The binder covers a helical patch of the Stress responsive A/B Barrel Domain-containing protein, where positive and negative side chains lie beside a tyrosine and several valines. It is an antibody Fv, the paired variable domains of a heavy and a light chain. Every structure and change in binding described here is calculated by a model, and none is measured.

Target: MITHIVFFKLMDRSSRNIEKARDVLLSMSGKIPQLRHLEVGVDVLRSERSYDLALVTKFDSLEDLQAYQAHPVHVDVTKYIASVIESAVAVDYESEI

Starting design: VH: QVQLLESGAVLARPGTSVKISCKASGFTFTPRGMHWVKQRPGQGLEWIGGNDPDSDEPMYDPKFQGRVTITADTSTSTVFMELSSLRSEDTAVYYCARESRQSFQYWGQGTLVTVSS VL: DIQMTQSPSSLSASVGDRVTITCKASQDIILGLSWYQQKPEKAPKSLIYYGFLLRDGVPSRFSGSGSGTDYTLTISSLQPEDFATYYCLQSFSPPYTFGGGTKVEIK

Here is the predicted structure of the unmutated complex.
Amino acid sequence: MITHIVFFKLMDRSSRNIEKARDVLLSMSGKIPQLRHLEVGVDVLRSERSYDLALVTKFDSLEDLQAYQAHPVHVDVTKYIASVIESAVAVDYESEI
Amino acid sequence: QVQLLESGAVLARPGTSVKISCKASGFTFTPRGMHWVKQRPGQGLEWIGGNDPDSDEPMYDPKFQGRVTITADTSTSTVFMELSSLRSEDTAVYYCARESRQSFQYWGQGTLVTVSS
Amino acid sequence: DIQMTQSPSSLSASVGDRVTITCKASQDIILGLSWYQQKPEKAPKSLIYYGFLLRDGVPSRFSGSGSGTDYTLTISSLQPEDFATYYCLQSFSPPYTFGGGTKVEIK
Repeated sequence: MITHIVFFKLMDRSSRNIEKARDVLLSMSGKIPQLRHLEVGVDVLRSERSYDLALVTKFDSLEDLQAYQAHPVHVDVTKYIASVIESAVAVDYESEI
Repeated sequence: QVQLLESGAVLARPGTSVKISCKASGFTFTPRGMHWVKQRPGQGLEWIGGNDPDSDEPMYDPKFQGRVTITADTSTSTVFMELSSLRSEDTAVYYCARESRQSFQYWGQGTLVTVSS
Repeated sequence: DIQMTQSPSSLSASVGDRVTITCKASQDIILGLSWYQQKPEKAPKSLIYYGFLLRDGVPSRFSGSGSGTDYTLTISSLQPEDFATYYCLQSFSPPYTFGGGTKVEIK
């Protein structure tokens, strides 16, 4: 199983914009067959090095991750996300479950 | 359950003022996210002003600036709109609305203001 | 100020028809668009927020799409209760502006 994690920092870090970004990311739920797990967390520590949002997703394989990335629903969400973030960082790793 | 209940219809003369109210229930009230919308008979919707979710200070459409005052009384969970120097084109239904998720999710029933000489 | 151009201003349709209504903003509003239904002598009812997300309790035949400046409301199979006037609203930047409305009438 592949775990795909992304941290997002928004250009405008207001609670309203963080809530909007969270809701748009969560809108993928139930719409992408390869997406086995979807979690979107809002940072609660708010430290100097903290990002604003964490996306945690799981896929059966790298092939399924690539299918997710090309899915029209994900493409539309990514267009919005790209327009509102200052930066994003990602980690992709194999996990047992 | 969120409800917005507006004050009753008003008949007013040109040049006078009217103050209408919007009483909220079903949530912890603040003026944040409360807005007013105008609709003339047979016409579309027009935003007058209100408070975004992050501000206790109202903002106004420039078309109404100087004639409209939006206030709140948190002890009674009520938002008010006062419109001064009334004209015939102010004859309309006035809705209060509550913003949620960058949209007006909850609406009052509307208050008809009729301005006639 | 952001101008909202809604089209058509009216349309005639039959029960079961697919109906499409568009709103075009004069600048990018970044999903700051919502859709409303209004029946005669009633307050507007919220249908869609963030351009495409359906409010709880709104039938799944309603959908929103679009991004940037171009947004669309679709009713996939028109029902008798859907004959109403529809409005878009941009609430990205004050002053907030409604589209001119689309009256959906029975054919």

H: and L: mark the binder's heavy and light chains, and residues without a prefix belong to the target. Numbering is sequential along each chain, rather than following an antibody scheme. Each trial makes several swaps in the incumbent, the best design so far, so no swap is tested alone.

## Trial 1

What happens with H:Gln102Tyr, L:Leu31Asp and L:Phe52Gln? H:Gln102 hydrogen-bonds to Lys20, L:Leu31 rests against Tyr80, and L:Phe52 against Ser27.

The variant is a far poorer predicted binder and cannot be placed reliably on the target. Turning two hydrophobic contacts polar may be costly, especially with a charge beside the Tyr80 ring.

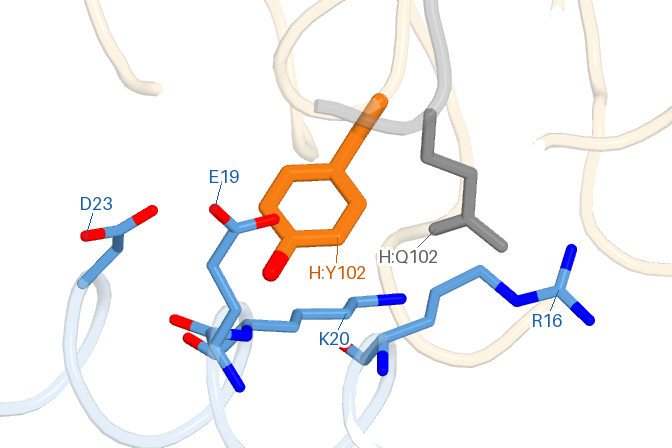
H:Gln102Tyr near Arg16, Lys20 and Asp23, in the earlier design's pose, with the old side chain gray, the new one orange and target residues blue. Throughout, dashed lines are the polar contacts of just the one model drawn; the text goes by what most predictions agree on, which may be fewer bonds.

## Trial 2

How do H:Asp52Tyr, L:Ile30Thr and L:Tyr50Asp fare? H:Asp52 grazes Arg16. L:Ile30 touches Tyr80 and makes a backbone hydrogen bond to Lys20, while L:Tyr50 lies against Lys20 and Asp23.

Predicted affinity decreases sharply, and no dependable pose emerges. One plausible cause is L:Asp50, which replaces a broad ring with a negative charge near Asp23.

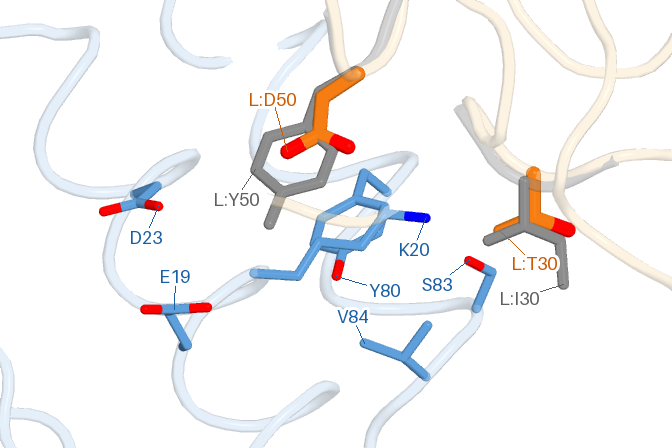
L:Ile30Thr and L:Tyr50Asp with Lys20, Asp23 and Tyr80, in the earlier design's pose.

## Trial 3

What follows from H:Arg101Tyr, H:Gln102Glu and L:Ile30Thr? H:Arg101 forms salt bridges with Glu19 and Asp23, H:Gln102 bonds to Lys20, and L:Ile30 meets Lys20 and Tyr80.

The modelled interface deteriorates badly, leaving the binder's position uncertain. Removing a positive charge while adding a negative one probably suits the acidic Glu19 and Asp23 poorly.

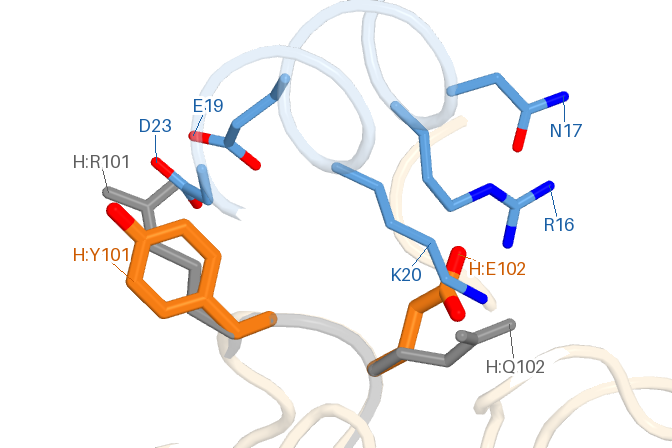
H:Arg101Tyr and H:Gln102Glu with Glu19, Lys20 and Asp23, in the earlier design's pose.

## Trial 4

What about H:Asp52Thr, L:Leu31Pro and L:Leu53Phe? H:Asp52 brushes Arg16, L:Leu31 leans on Tyr80, and L:Leu53 only just reaches Asp23 and Ser27.

This set is computed to be strongly unfavorable, with no trustworthy pose. Proline restricts the backbone and lacks an amide hydrogen, so at L:31 it may distort the loop facing Tyr80.

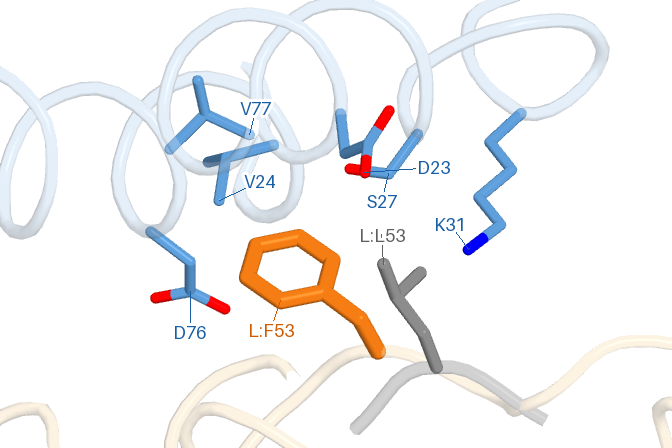
L:Leu53Phe near Asp23, Val24 and Ser27.

## Trial 5

Where do H:Pro53Glu, L:Ile30Pro and L:Phe92Ala lead? H:Pro53 sits against Arg16, L:Ile30 contacts Lys20 and Tyr80, and L:Phe92 has no lasting contact with the target.

Predicted affinity increases, and all three swaps pass into the new incumbent. L:Pro30 keeps both contacts, and L:Leu31 adds a backbone hydrogen bond to Lys20. H:Asp52 and H:Asp54 now settle against Arg16, forming salt bridges. These gains may outweigh the like charges of H:Glu53 and Glu19 lying close together. L:Ala92 still has no steady partner.

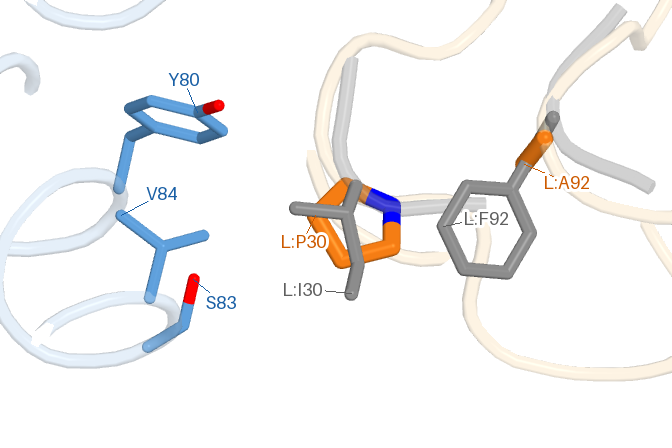
L:Ile30Pro and L:Phe92Ala with Tyr80, Ser83 and Val84.

## Trial 6

What is the effect of L:Tyr50Val, L:Phe52Met and L:Leu53Ile? In this loop, L:Tyr50 covers Lys20 and Asp23, L:Phe52 meets Ser27, and L:Leu53 skims Asp23 and Ser27.

The result is a much poorer predicted binder whose placement is unresolved. The loop loses two aromatic rings, and valine is probably too short to span what tyrosine does.

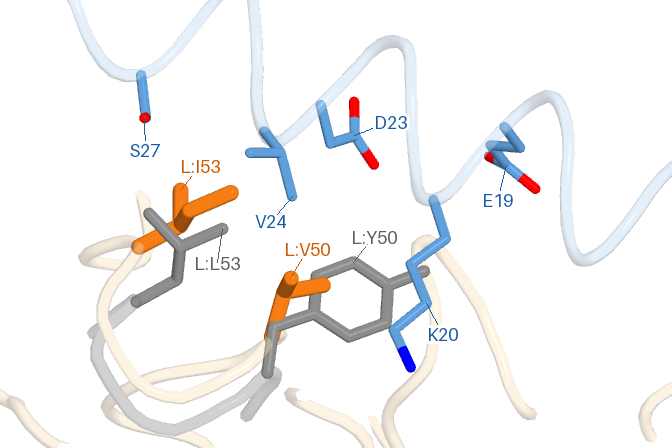
L:Tyr50Val and L:Leu53Ile with Lys20, Asp23 and Ser27.

## Trial 7

How does the design respond to H:Asp52Ala, H:Asp54Leu, H:Arg101Asn and L:Tyr50Ile? Both aspartates pair with Arg16, H:Arg101 pairs with Glu19 and Asp23, and L:Tyr50 touches Lys20 and Asp23.

The modelled interface deteriorates severely, and the model finds no convincing arrangement. Stripping three salt-bridging side chains and a ring at once likely leaves too little to position the binder.

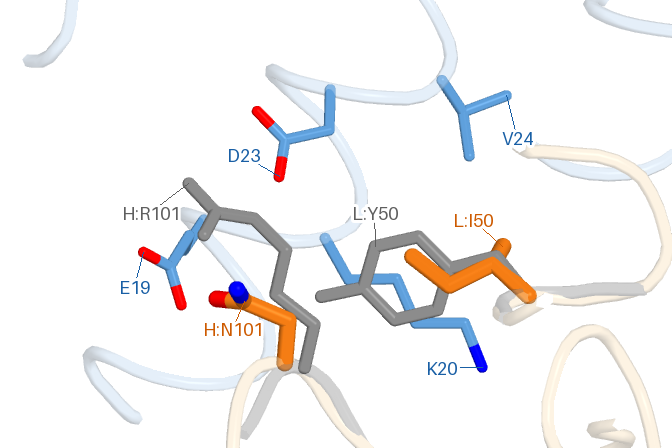
H:Arg101Asn and L:Tyr50Ile with Glu19, Lys20 and Asp23, in the earlier design's pose.

## Trial 8

What do H:Ser100Arg, L:Pro30Ile and L:Ala92Gln bring? L:Pro30 contacts Lys20 and Tyr80, while the other two have no regular partner on the target.

Together they are computed to be highly unfavorable, and the pose becomes uncertain. Contacts do not explain this, since isoleucine makes the same ones at L:30 in the starting design. The larger side chains at H:100 and L:92 might disturb their loops.

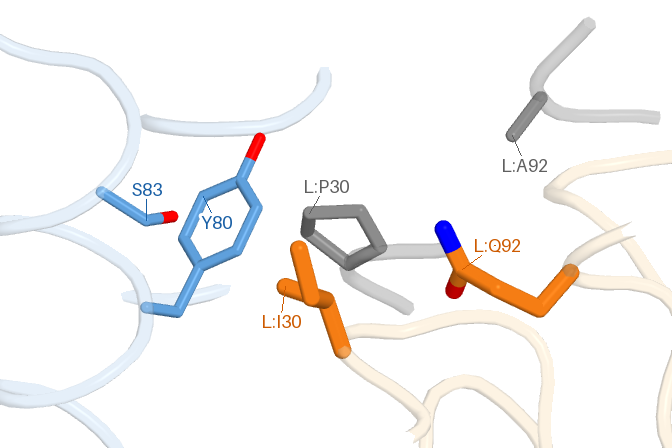
L:Pro30Ile and L:Ala92Gln with Tyr80 and Ser83.

## Trial 9

What comes of L:Leu31Met, L:Tyr50Ile and L:Leu53Phe? L:Leu31 nestles against Val24 and Tyr80, its backbone bonded to Lys20. L:Tyr50 lies along Lys20 and Asp23, and L:Leu53 lightly touches Asp23 and Ser27.

Predicted affinity decreases steeply, without a reliable pose. All three new residues are hydrophobic, which suggests that shape, or the tyrosine's hydroxyl, matters beyond greasiness.

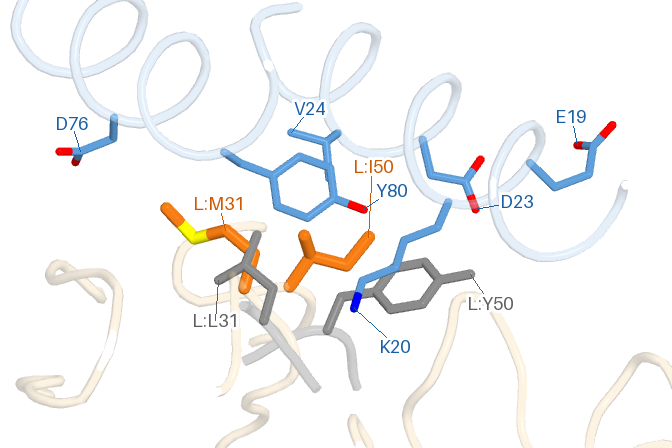
L:Leu31Met and L:Tyr50Ile with Lys20, Asp23, Val24 and Tyr80.

## Trial 10

How do H:Asp54Arg, L:Tyr50Ile and L:Phe52Met play out? H:Asp54 makes a salt bridge to Arg16, and the two rings cover Lys20, Asp23 and Ser27 between them.

This is a far poorer predicted binder, with no well-defined placement. Arginine at H:54 would be expected to repel Arg16, though losing the rings could matter as much.

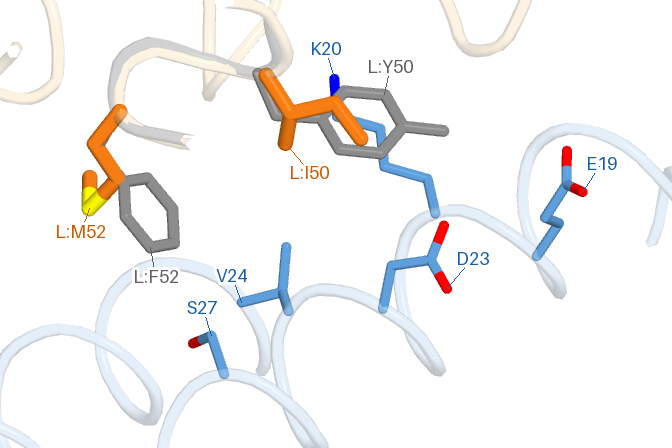
L:Phe52Met and L:Tyr50Ile with Lys20, Asp23 and Ser27, in the earlier design's pose.

## Trial 11

What results from H:Asp52Phe, H:Glu53Asp, L:Pro30Arg and L:Gly32Pro? H:Asp52 pairs with Arg16, and H:Glu53 lies near Glu19. L:Pro30 meets Lys20 and Tyr80, and L:Gly32 grazes Lys20.

The combination is computed to be very unfavorable and yields no credible pose. Arginine brings a positive charge toward Lys20, and replacing flexible glycine with proline may bend the loop that bonds to it.

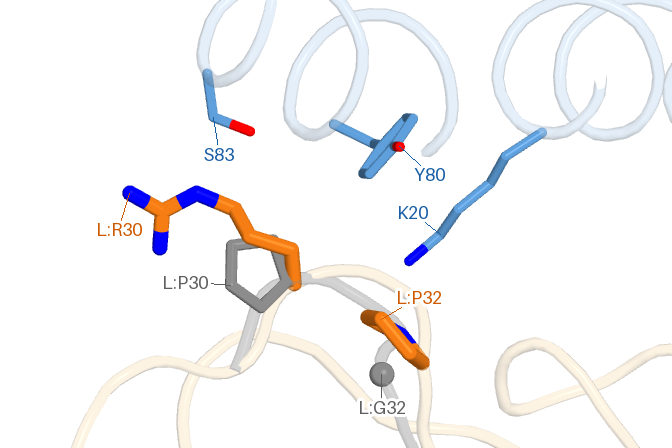
L:Pro30Arg and L:Gly32Pro with Lys20 and Tyr80, in the earlier design's pose.

## Trial 12

What happens under H:Asp54Tyr, L:Leu31Tyr, L:Phe52Trp and L:Leu53Val? H:Asp54 pairs with Arg16, and L:Leu31 contacts Lys20, Val24 and Tyr80. L:Phe52 rests on Ser27, and L:Leu53 brushes Ser27 and Asp23.

The modelled interface deteriorates greatly, and the binder has no settled position. Three bulkier side chains arriving together may crowd the surface, while one salt-bridge partner for Arg16 is removed.

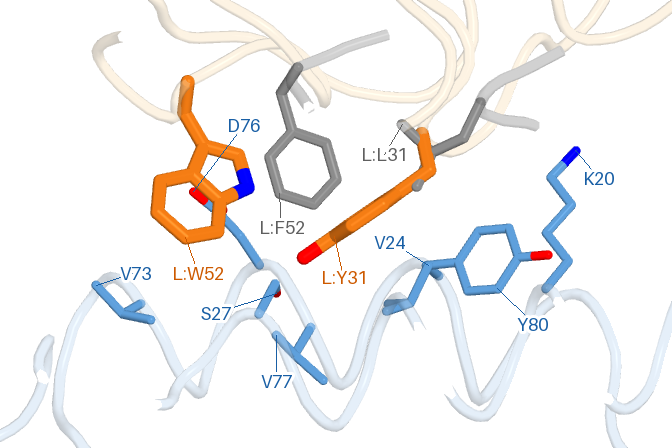
L:Leu31Tyr and L:Phe52Trp with Val24, Ser27, Asp76 and Tyr80.

## Trial 13

How do H:Asp52Gln, H:Arg101His, L:Pro30Tyr and L:Leu31Phe turn out? H:Asp52 forms a salt bridge with Arg16, and H:Arg101 with Glu19 and Asp23. L:Pro30 and L:Leu31 both touch Tyr80 and bond to Lys20 through their backbones, and L:Leu31 also reaches Val24.

The variant is a better predicted binder and becomes the incumbent, with all four swaps. H:Gln52 stays against Arg16, and H:His101 touches and hydrogen-bonds to Asp23. L:Tyr30 keeps the Lys20 bond and reaches Val84, while L:Phe31 retains only the Tyr80 contact.

Nearby, H:Asp54 leaves Arg16 for a hydrogen bond to Ser15, H:Gln102 lies against Arg16 and bonds to its backbone, and H:Glu53 no longer crowds Glu19. New hydrogen bonds, aromatic packing and less repulsion plausibly repay the lost salt bridges.

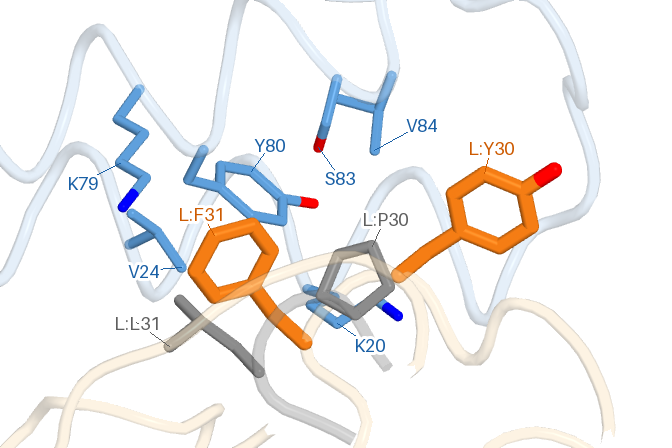
L:Leu31Phe and L:Pro30Tyr with Lys20, Tyr80 and Val84.

## Trial 14

What do H:Gln52Glu, H:Asp54Pro, L:Phe31Tyr and L:Ser91Arg do? H:Gln52 touches Arg16, H:Asp54 bonds to Ser15, L:Phe31 lies against Tyr80, and L:Ser91 makes a backbone hydrogen bond to Arg16.

Predicted affinity decreases by a wide margin. H:Glu52 gains a salt bridge to Arg16 and L:Tyr31 touches Lys79 as well as Tyr80, but H:Pro54 loses hold of Ser15. L:Arg91 keeps the backbone bond while placing its positive charge beside Arg16, which loses a salt bridge to H:Glu99 and a hydrogen bond to L:Tyr96. Disrupting that network likely outweighs the gains.

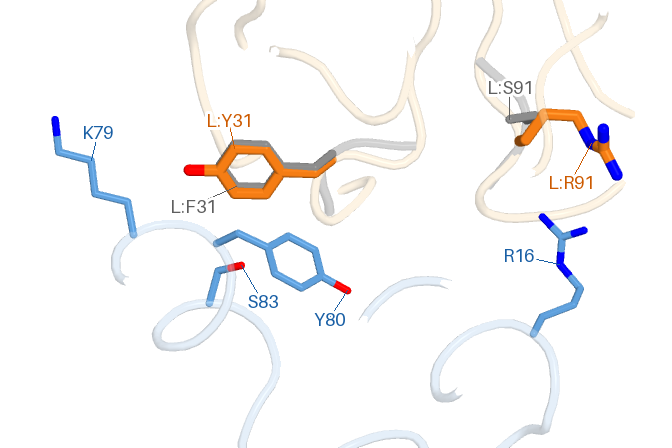
L:Phe31Tyr and L:Ser91Arg with Arg16, Lys79 and Tyr80.

## Trial 15

Where do H:Asp54Tyr, L:Tyr30Thr, L:Tyr50Phe and L:Phe52Lys take the design? H:Asp54 bonds to Ser15, and L:Tyr30 contacts Lys20 and Val84. L:Tyr50 spans Lys20, Asp23 and Val24 and hydrogen-bonds to Asp23, while L:Phe52 now lies against Asp76 and Tyr80.

These swaps are computed to be deeply unfavorable, and no dependable pose remains. Phenylalanine lacks the hydroxyl that can bond to Asp23, and giving up rings at L:30 and L:52 probably costs packing too.

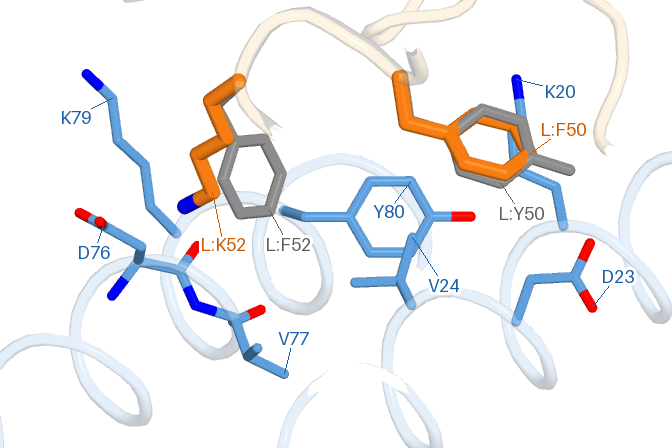
L:Tyr50Phe and L:Phe52Lys with Asp23, Asp76 and Tyr80, in the earlier design's pose.

## What the target asks of a binder

The best design comes from trial 13. It is a far better predicted binder than the start, with a confidently modelled interface, and carries H:Asp52Gln, H:Pro53Glu, H:Arg101His, L:Ile30Tyr, L:Leu31Phe and L:Phe92Ala.

Final design: VH: QVQLLESGAVLARPGTSVKISCKASGFTFTPRGMHWVKQRPGQGLEWIGGNQEDSDEPMYDPKFQGRVTITADTSTSTVFMELSSLRSEDTAVYYCARESHQSFQYWGQGTLVTVSS VL: DIQMTQSPSSLSASVGDRVTITCKASQDIYFGLSWYQQKPEKAPKSLIYYGFLLRDGVPSRFSGSGSGTDYTLTISSLQPEDFATYYCLQSASPPYTFGGGTKVEIK

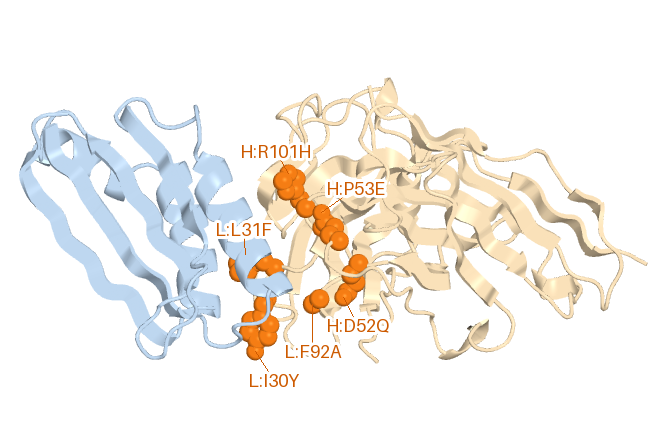
The final complex, with the target pale blue, the binder pale orange and side chains that differ from the start as orange spheres.

The predictions favor surrounding Arg16 with an acid at H:Glu99, neutral amides at H:Gln52 and H:Gln102, and hydrogen bonds from L:Tyr96 and the L:Ser91 backbone. H:Asp54 supplies a short polar partner for Ser15. At Asp23 they favor rings that can hydrogen-bond, H:His101 and L:Tyr50.

The more hydrophobic side suits L:Tyr30 against Val84, L:Phe31 and L:Phe52 against Tyr80, and L:Leu53 against Val24 and Ser27, with the L:30 backbone bonded to Lys20.

The predictions discourage positive charge near Arg16 or Lys20, acid facing Asp23, and proline at L:31 or L:32. Every variant that replaces L:Tyr50, L:Phe52, L:Leu53 or H:Asp54 is a much poorer predicted binder, though always with other swaps present, so these are residues to keep without any one being proven essential.